# Designing a minibinder for a GCN5 family acetyltransferase

Target, a GCN5 family acetyltransferase from Gammaproteobacteria: MIIRQVSLNDAEKLVALFHLLDTETAFMLFEPGERQLTAEQQRKQLSEFVDSNQQTMFVAENDAGEIAGFIVGVGGKMNRIRHSLYCVIGLRNSAQGKGIGRQLMTTLEAWASHHDFHRLELTVMAHNARARQLYTSAGFAEEGIKRDAMRVDGKYVDEIYMAKLLNANSAK

Starting binder: SEARRDALYDLYWDQMEELVERRLDEDPDVSSAEVFSRALRFADEAAEEGDEDARRAANLAMFRFQIFYKEIYRRLLARVEAR

Here is the predicted structure of the unmutated complex.
Amino acid sequence: MIIRQVSLNDAEKLVALFHLLDTETAFMLFEPGERQLTAEQQRKQLSEFVDSNQQTMFVAENDAGEIAGFIVGVGGKMNRIRHSLYCVIGLRNSAQGKGIGRQLMTTLEAWASHHDFHRLELTVMAHNARARQLYTSAGFAEEGIKRDAMRVDGKYVDEIYMAKLLNANSAK
Amino acid sequence: SEARRDALYDLYWDQMEELVERRLDEDPDVSSAEVFSRALRFADEAAEEGDEDARRAANLAMFRFQIFYKEIYRRLLARVEAR
């Protein structure tokens, strides 16, 4: 398993990965079939990650050359929020429990620190115990509850806001 | 230039949100997949038709719209329902 930055050649593999993730778990934003994204659209989006200091994407690639997981960081566009990086992570079920999620997060955090981000933030469904434990162990703190934020399998679920502050001794 | 790309990004973002809001206003039962696809198709076409600044702005808008779609959808649906 290799963690590497995404490339334009990953577009088809990523579309396939997103469809599998949407089907394998109820913790993704999109239900199966709801994400109508083409490989060409994906390739266009990926072109904005090359040499960017405002957004990035890393992938976990297995020995067969398949992408088993990803992490995305998206920086704020306005000056007052440009220090914050919003994070999204997804792992195949087959890739869970192997430390890959932590490796993806560590890689993103290193990138964020290099590009002078101060804050990492994300949201997670309240009942996603595995992801919440991963984020807590990575140093994220809970900042609030978004009540009934999503409807999953006919039930309302809360989302949890979590964040990690980098460079705790920032000047005031 | 970066300033021009930022202005085009804001323009495309606003137009994508307007497309979503209009569709929700016209038919509140429309599928979120259809609405998402239409917003992405707009950005895709803008990227194909524009110069380098427009292409990059549209590609970035397309990516960020996907990432934040949940919040966009909820906010716009609430606005339509308040009418």

Every structure and every verdict on binding here comes from prediction, not measurement.

## Opposite the target's Q41–F49 helix

Q: M62->Q: keep or toss, binding-wise?

A: Keep; predicted binding improves. In the binder's third helix, M62 rests against target Q41, K44 and Q45. Glutamine retains the Q41 contact and hydrogen-bonds to Q45, so an amide probably suits this polar patch better. This becomes the template, the design on which further swaps are made.

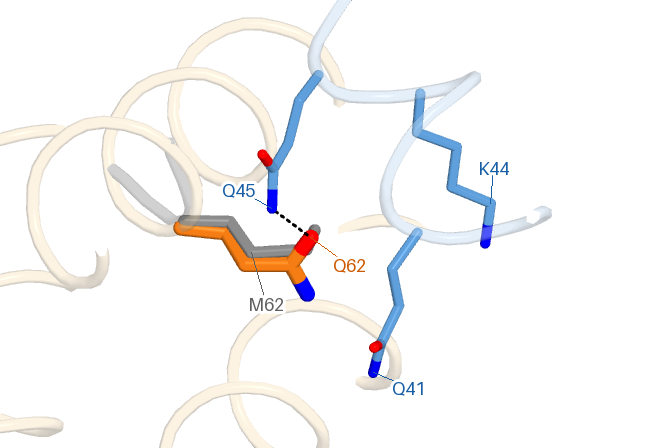
M62->Q beside target Q41, K44 and Q45, with the old side chain gray, the new one orange and target residues blue. Throughout, dashed lines are the polar contacts of just the one model drawn; some don't hold up in repeat predictions, and the text doesn't count them.

Q: Does the L60->M variant bind more tightly than the template?

A: No, about as tightly in the prediction. Leucine in helix 3 touches target E48, while methionine touches Q55, apparently an even trade. L60 stays.

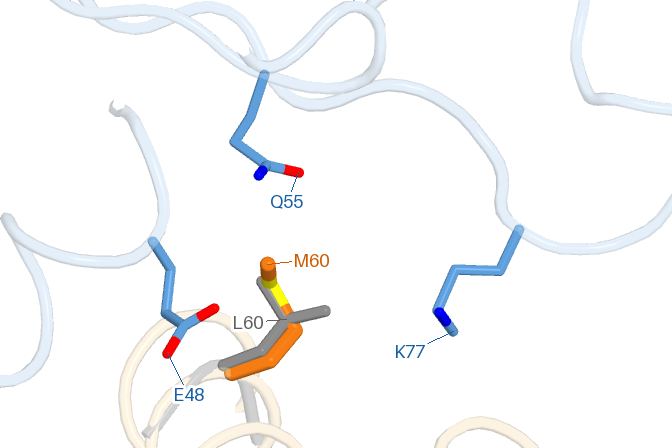
L60->M with target E48, Q55 and K77.

## Along the binder's third helix

Q: Assess whether N59->Y, Y69->F, E71->R and E81->R damage binding.

A: They don't; modelled binding improves. Binder N59 lies against target K44 and E48, whereas tyrosine leans on K44 and hydrogen-bonds to it. F69 keeps the contact with target F30. Position 71 gives up its salt bridge to target K146, and neither R71 nor R81 finds a lasting partner. No single swap can be credited, and all four enter the template.

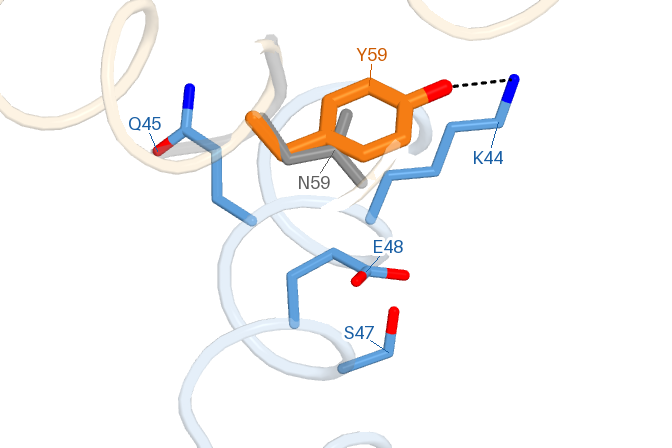
N59->Y with target K44, Q45, S47 and E48.

Q: Would you expect E48->D with R74->Q to help the binder engage?

A: No, predicted engagement seems unaffected. Binder position 48 makes no stable contact either way. Binder R74 hydrogen-bonds to the target's A149 backbone but sits near positively charged K146. In a shifted pose, glutamine meets target L29, M150 and V152 and forms a backbone hydrogen bond with R151. Gains and losses may cancel, and the template stands.

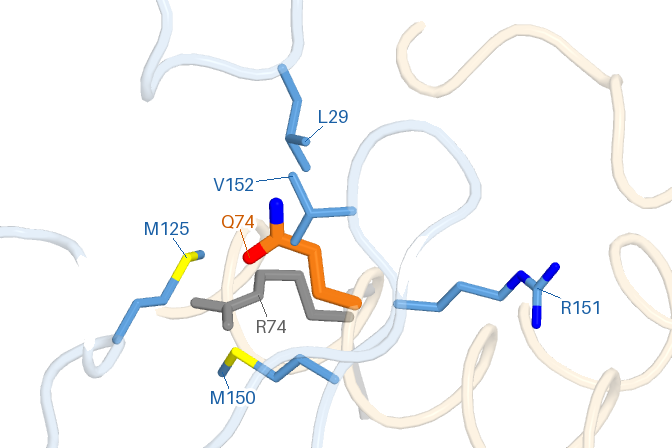
R74->Q, with the old binder laid onto the new pose, near target L29, M150, R151 and V152.

## Around the target's L29–L37 loop

Q: With F36->Y, Q62->R, F69->Q and R74->K, is binding tightened or loosened?

A: Greatly loosened, by the look of the prediction, and the variant cannot be placed reliably. In the template, binder F36 and F69 both touch target F30, Q62 bonds to target Q45, and R74 bonds to the target's A149 backbone. Losing a ring beside F30 or crowding Q45 could hurt, but the causes cannot be separated. All four are dropped.

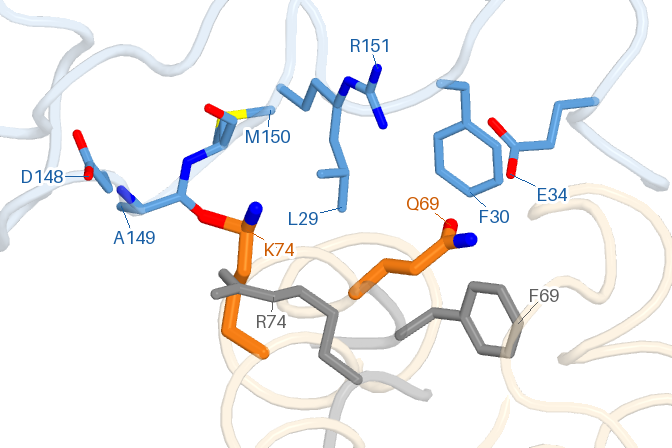
R74->K and F69->Q near target L29, F30, E34, A149 and M150.

Q: In short, what is the expected effect of F36->E, R41->E, F63->L and Q66->L?

A: They are expected to diminish binding sharply, and no trustworthy pose emerges. In the template, binder F63 sits against target Q45, F49, V72 and V74, and binder Q66 hydrogen-bonds to target R35. Binder F36 covers target F30, while binder R41 only grazes target Q41. Removing two rings and a hydrogen-bonding amide plausibly costs too much. The template is unchanged.

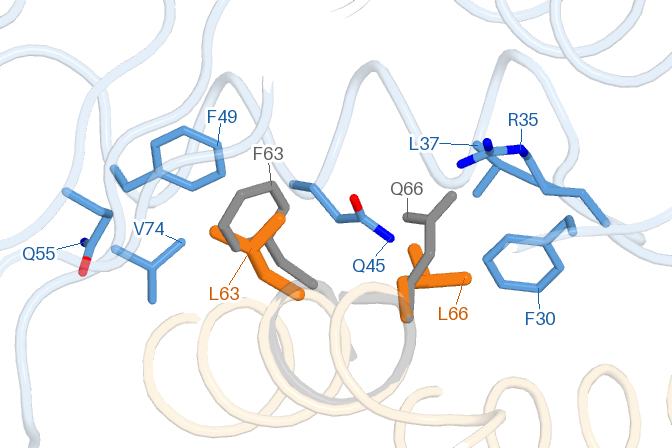
F63->L and Q66->L, laid onto the earlier pose, near target F30, R35, Q45, F49 and V74.

Q: S32->R, A33->G, F68->Q and K70->G: keep or toss?

A: Keep; computed binding improves. At the start of helix 2, binder S32 hydrogen-bonds to target E34. Arginine forms salt bridges with target E31 and E34, lies along L29 and F30, and bonds to the L29 backbone, a plausible fit for this acidic, partly greasy loop. G33 replaces alanine's contact with target E34 with a backbone hydrogen bond.

In helix 3, Q68 touches target V74 as well as the Y86 that phenylalanine reached, while G70 surrenders lysine's salt bridge to target E34. The credit is shared, and all four join the template.

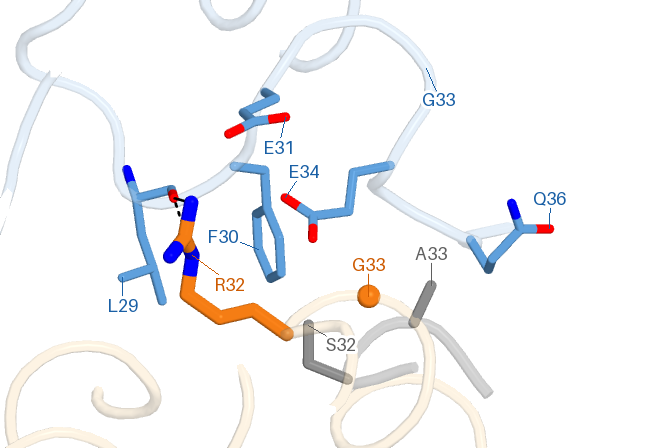
S32->R and A33->G beside target L29, F30, E31 and E34.

## Across the target's helix, strands and loops

Q: Does the variant with Y59->L, Q66->M, Q68->N and R71->L bind more tightly than the template?

A: No, far less tightly by prediction, with no dependable placement. In the template, binder Y59 and Q66 hydrogen-bond to target K44 and Q45 respectively, Q68 touches target V74 and Y86, and R71 now pairs with target E121. Leucine and methionine cannot supply those polar bonds, and asparagine has less reach, which may explain the loss. None is kept.

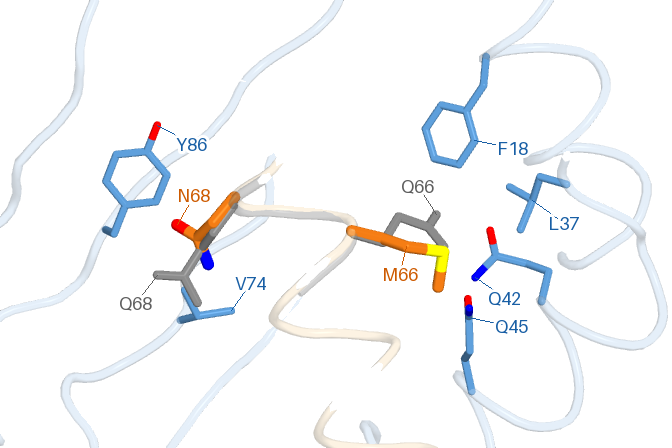
Q66->M and Q68->N, laid onto the earlier pose, near target L37, Q45, V74 and Y86.

Q: Assess whether E26->A with D44->E damages binding.

A: It doesn't; predicted binding is stable. Binder position 26, in helix 1, has no lasting target contact. Binder D44, in helix 2, hydrogen-bonds to target Q41, which the longer glutamate merely brushes, so that bond seems dispensable. The template stays.

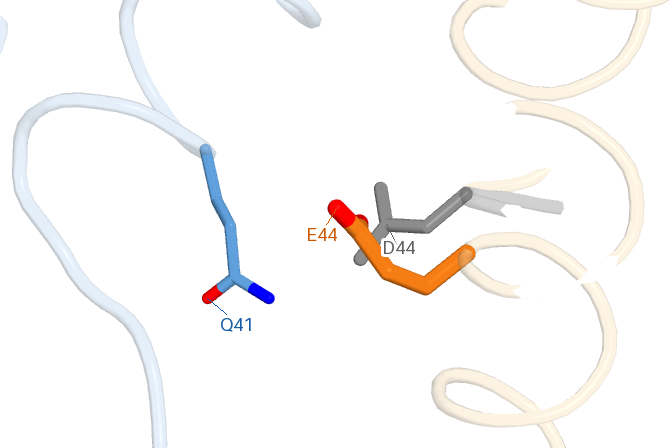
D44->E beside target Q41.

Q: Would you expect Y9->S with F36->N to help the binder engage?

A: No, it is predicted to hinder engagement. Binder Y9, in helix 1, lies against target K77, which serine hardly reaches. N36 still touches target F30, but without an aromatic ring. Less buried surface at either site could be responsible. Both swaps are discarded.

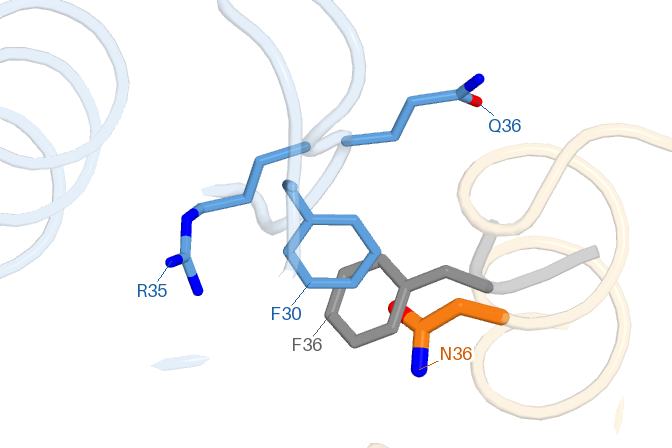
F36->N with target F30, R35 and Q36.

Q: With D6->P, F36->Y, R55->L and R56->D, is binding tightened or loosened?

A: Much loosened, according to the prediction, and the pose is too uncertain to read. The swaps remove salt bridges from binder D6 to target K77 and from binder R55 and R56 to target E48. Aspartate might repel that glutamate, and proline could disturb helix 1. Tyrosine again replaces the ring beside target F30, but its own effect is unknown. The template holds.

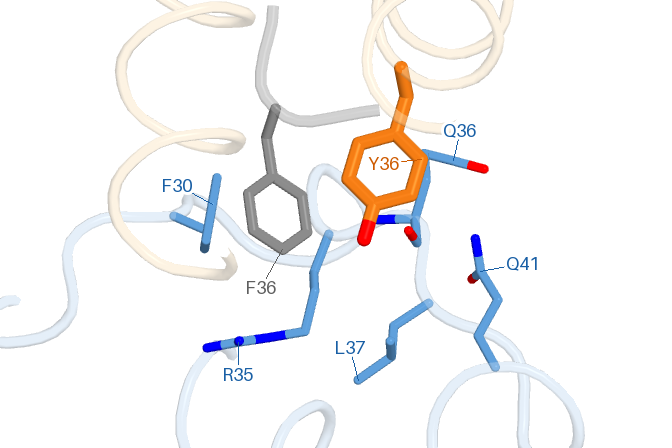
F36->Y, laid onto the earlier pose, near target F30, R35, Q36 and L37.

Q: Briefly, what is the expected effect of D44->E with Q68->F?

A: It is expected to diminish binding greatly. Binder E44 again loses the hydrogen bond to target Q41, but that was tolerated alongside E26->A, so suspicion falls on F68. It touches target V74 and Y86 just as glutamine does, and earlier templates carried it, so its contacts do not explain the drop. Elsewhere, binder R32 no longer lies along target L29 and F30. Neither swap is kept.

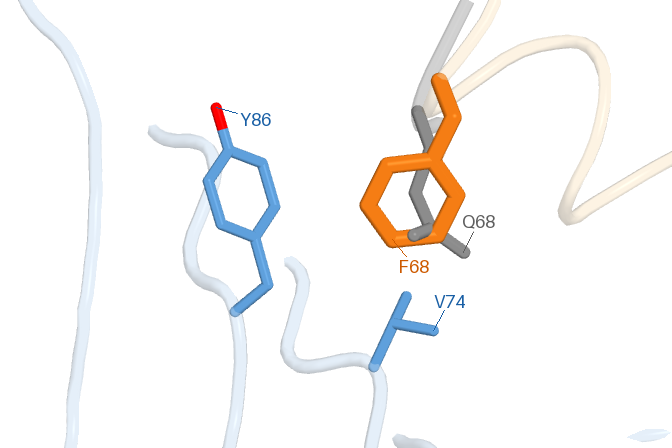
Q68->F beside target V74 and Y86.

## The edges of the interface

Q: D10->L and A54->T: keep or toss?

A: Keep; binding is predicted to improve. Binder D10, in helix 1, has no persistent partner, whereas leucine nestles against target K77 and M78, whose long side chains offer nonpolar surface. Binder D6 also gains a salt bridge to target R82. Position 54 has no stable contact before or after, so L10 is the likelier contributor, though it is not tested alone. Both enter the template.

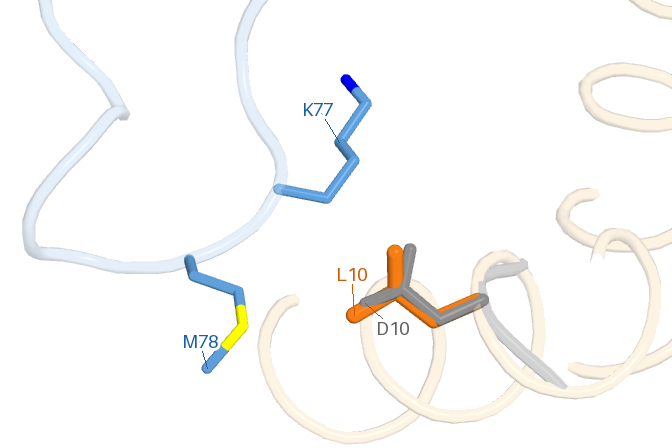
D10->L, with the old binder laid onto the new pose, beside target K77 and M78.

Q: Does the R74->Y variant bind more tightly than the template?

A: No, less tightly in the model. Binder R74 now hydrogen-bonds to the target's F27 backbone, lies along M150, R151 and V152, and pairs backbone to backbone with R151. Tyrosine touches target L29, A149 and M150 but makes neither bond. Since glutamine was tolerated earlier, a flexible polar side chain may matter more than charge. R74 stays.

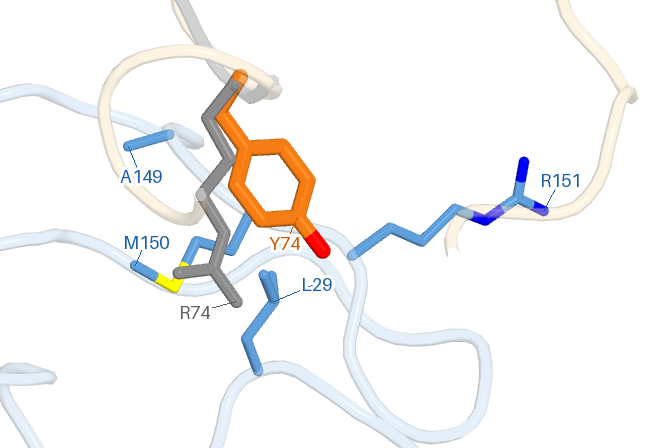
R74->Y, with the old binder laid onto the new pose, near target L29, A149, M150 and R151.

Q: Assess whether V20->L, G33->A, Y59->N and Y73->R damage binding.

A: They do; predicted binding suffers badly. Binder A33 touches target E34 but loses glycine's backbone hydrogen bond. N59 only skims target K44, where tyrosine rested, and R73 loses the contact with target L29. Position 20 has no regular partner either way. The small losses probably add up, and the template is retained.

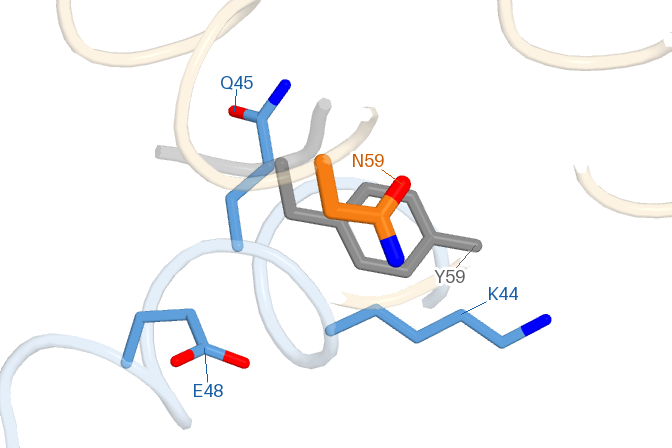
Y59->N with target K44, Q45 and E48.

## The whole interface

The best design is the template completed by D10->L and A54->T, and it is predicted to bind far better than the starting binder.

Final binder: SEARRDALYLLYWDQMEELVERRLDEDPDVSRGEVFSRALRFADEAAEEGDEDTRRAAYLAQFRFQIQFGRIYRRLLARVRAR

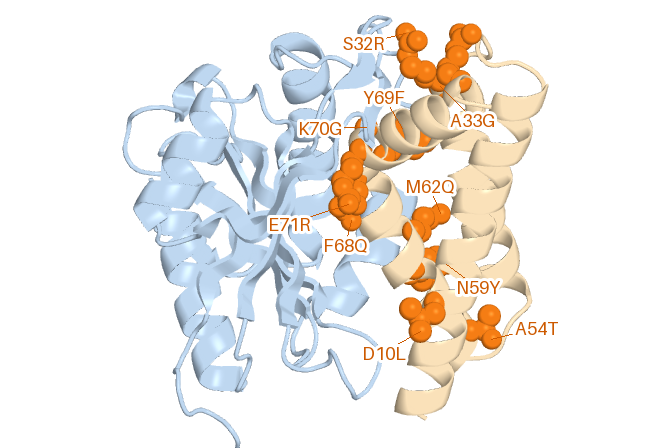
The final complex, with the target pale blue, the binder pale orange and side chains that differ from the start as orange spheres.

The predictions favor a nonpolar center with polar partners around it. Binder F63 and I67 cover a patch formed by target F18, F49, M57, V72 and V88. Beside it, the models favor glutamine at binder position 62, bonding to target Q45, and retain Q66 and Q68, which bond to target Q45 and Y86.

At the target's L29–E34 loop, the favored design offers rings at binder positions 36, 69 and 73, with arginine at 32 and glycine at 33. Binder R56 and R71 pair with target E48 and E159, while R74 reaches the target's backbone. Binder Y59 rests on target K44, and Y9 and L10 cover the target's K77–M78 loop.

The predictions disfavor tyrosine at binder position 74 and, probably, phenylalanine at 68 in the later template. They also disfavor combinations that strip out aromatic contacts, hydrogen bonds or salt bridges. Every variant replacing binder F36 fares worse, though that swap never comes alone. Conservative swaps at binder positions 44 and 60 appear to make little difference.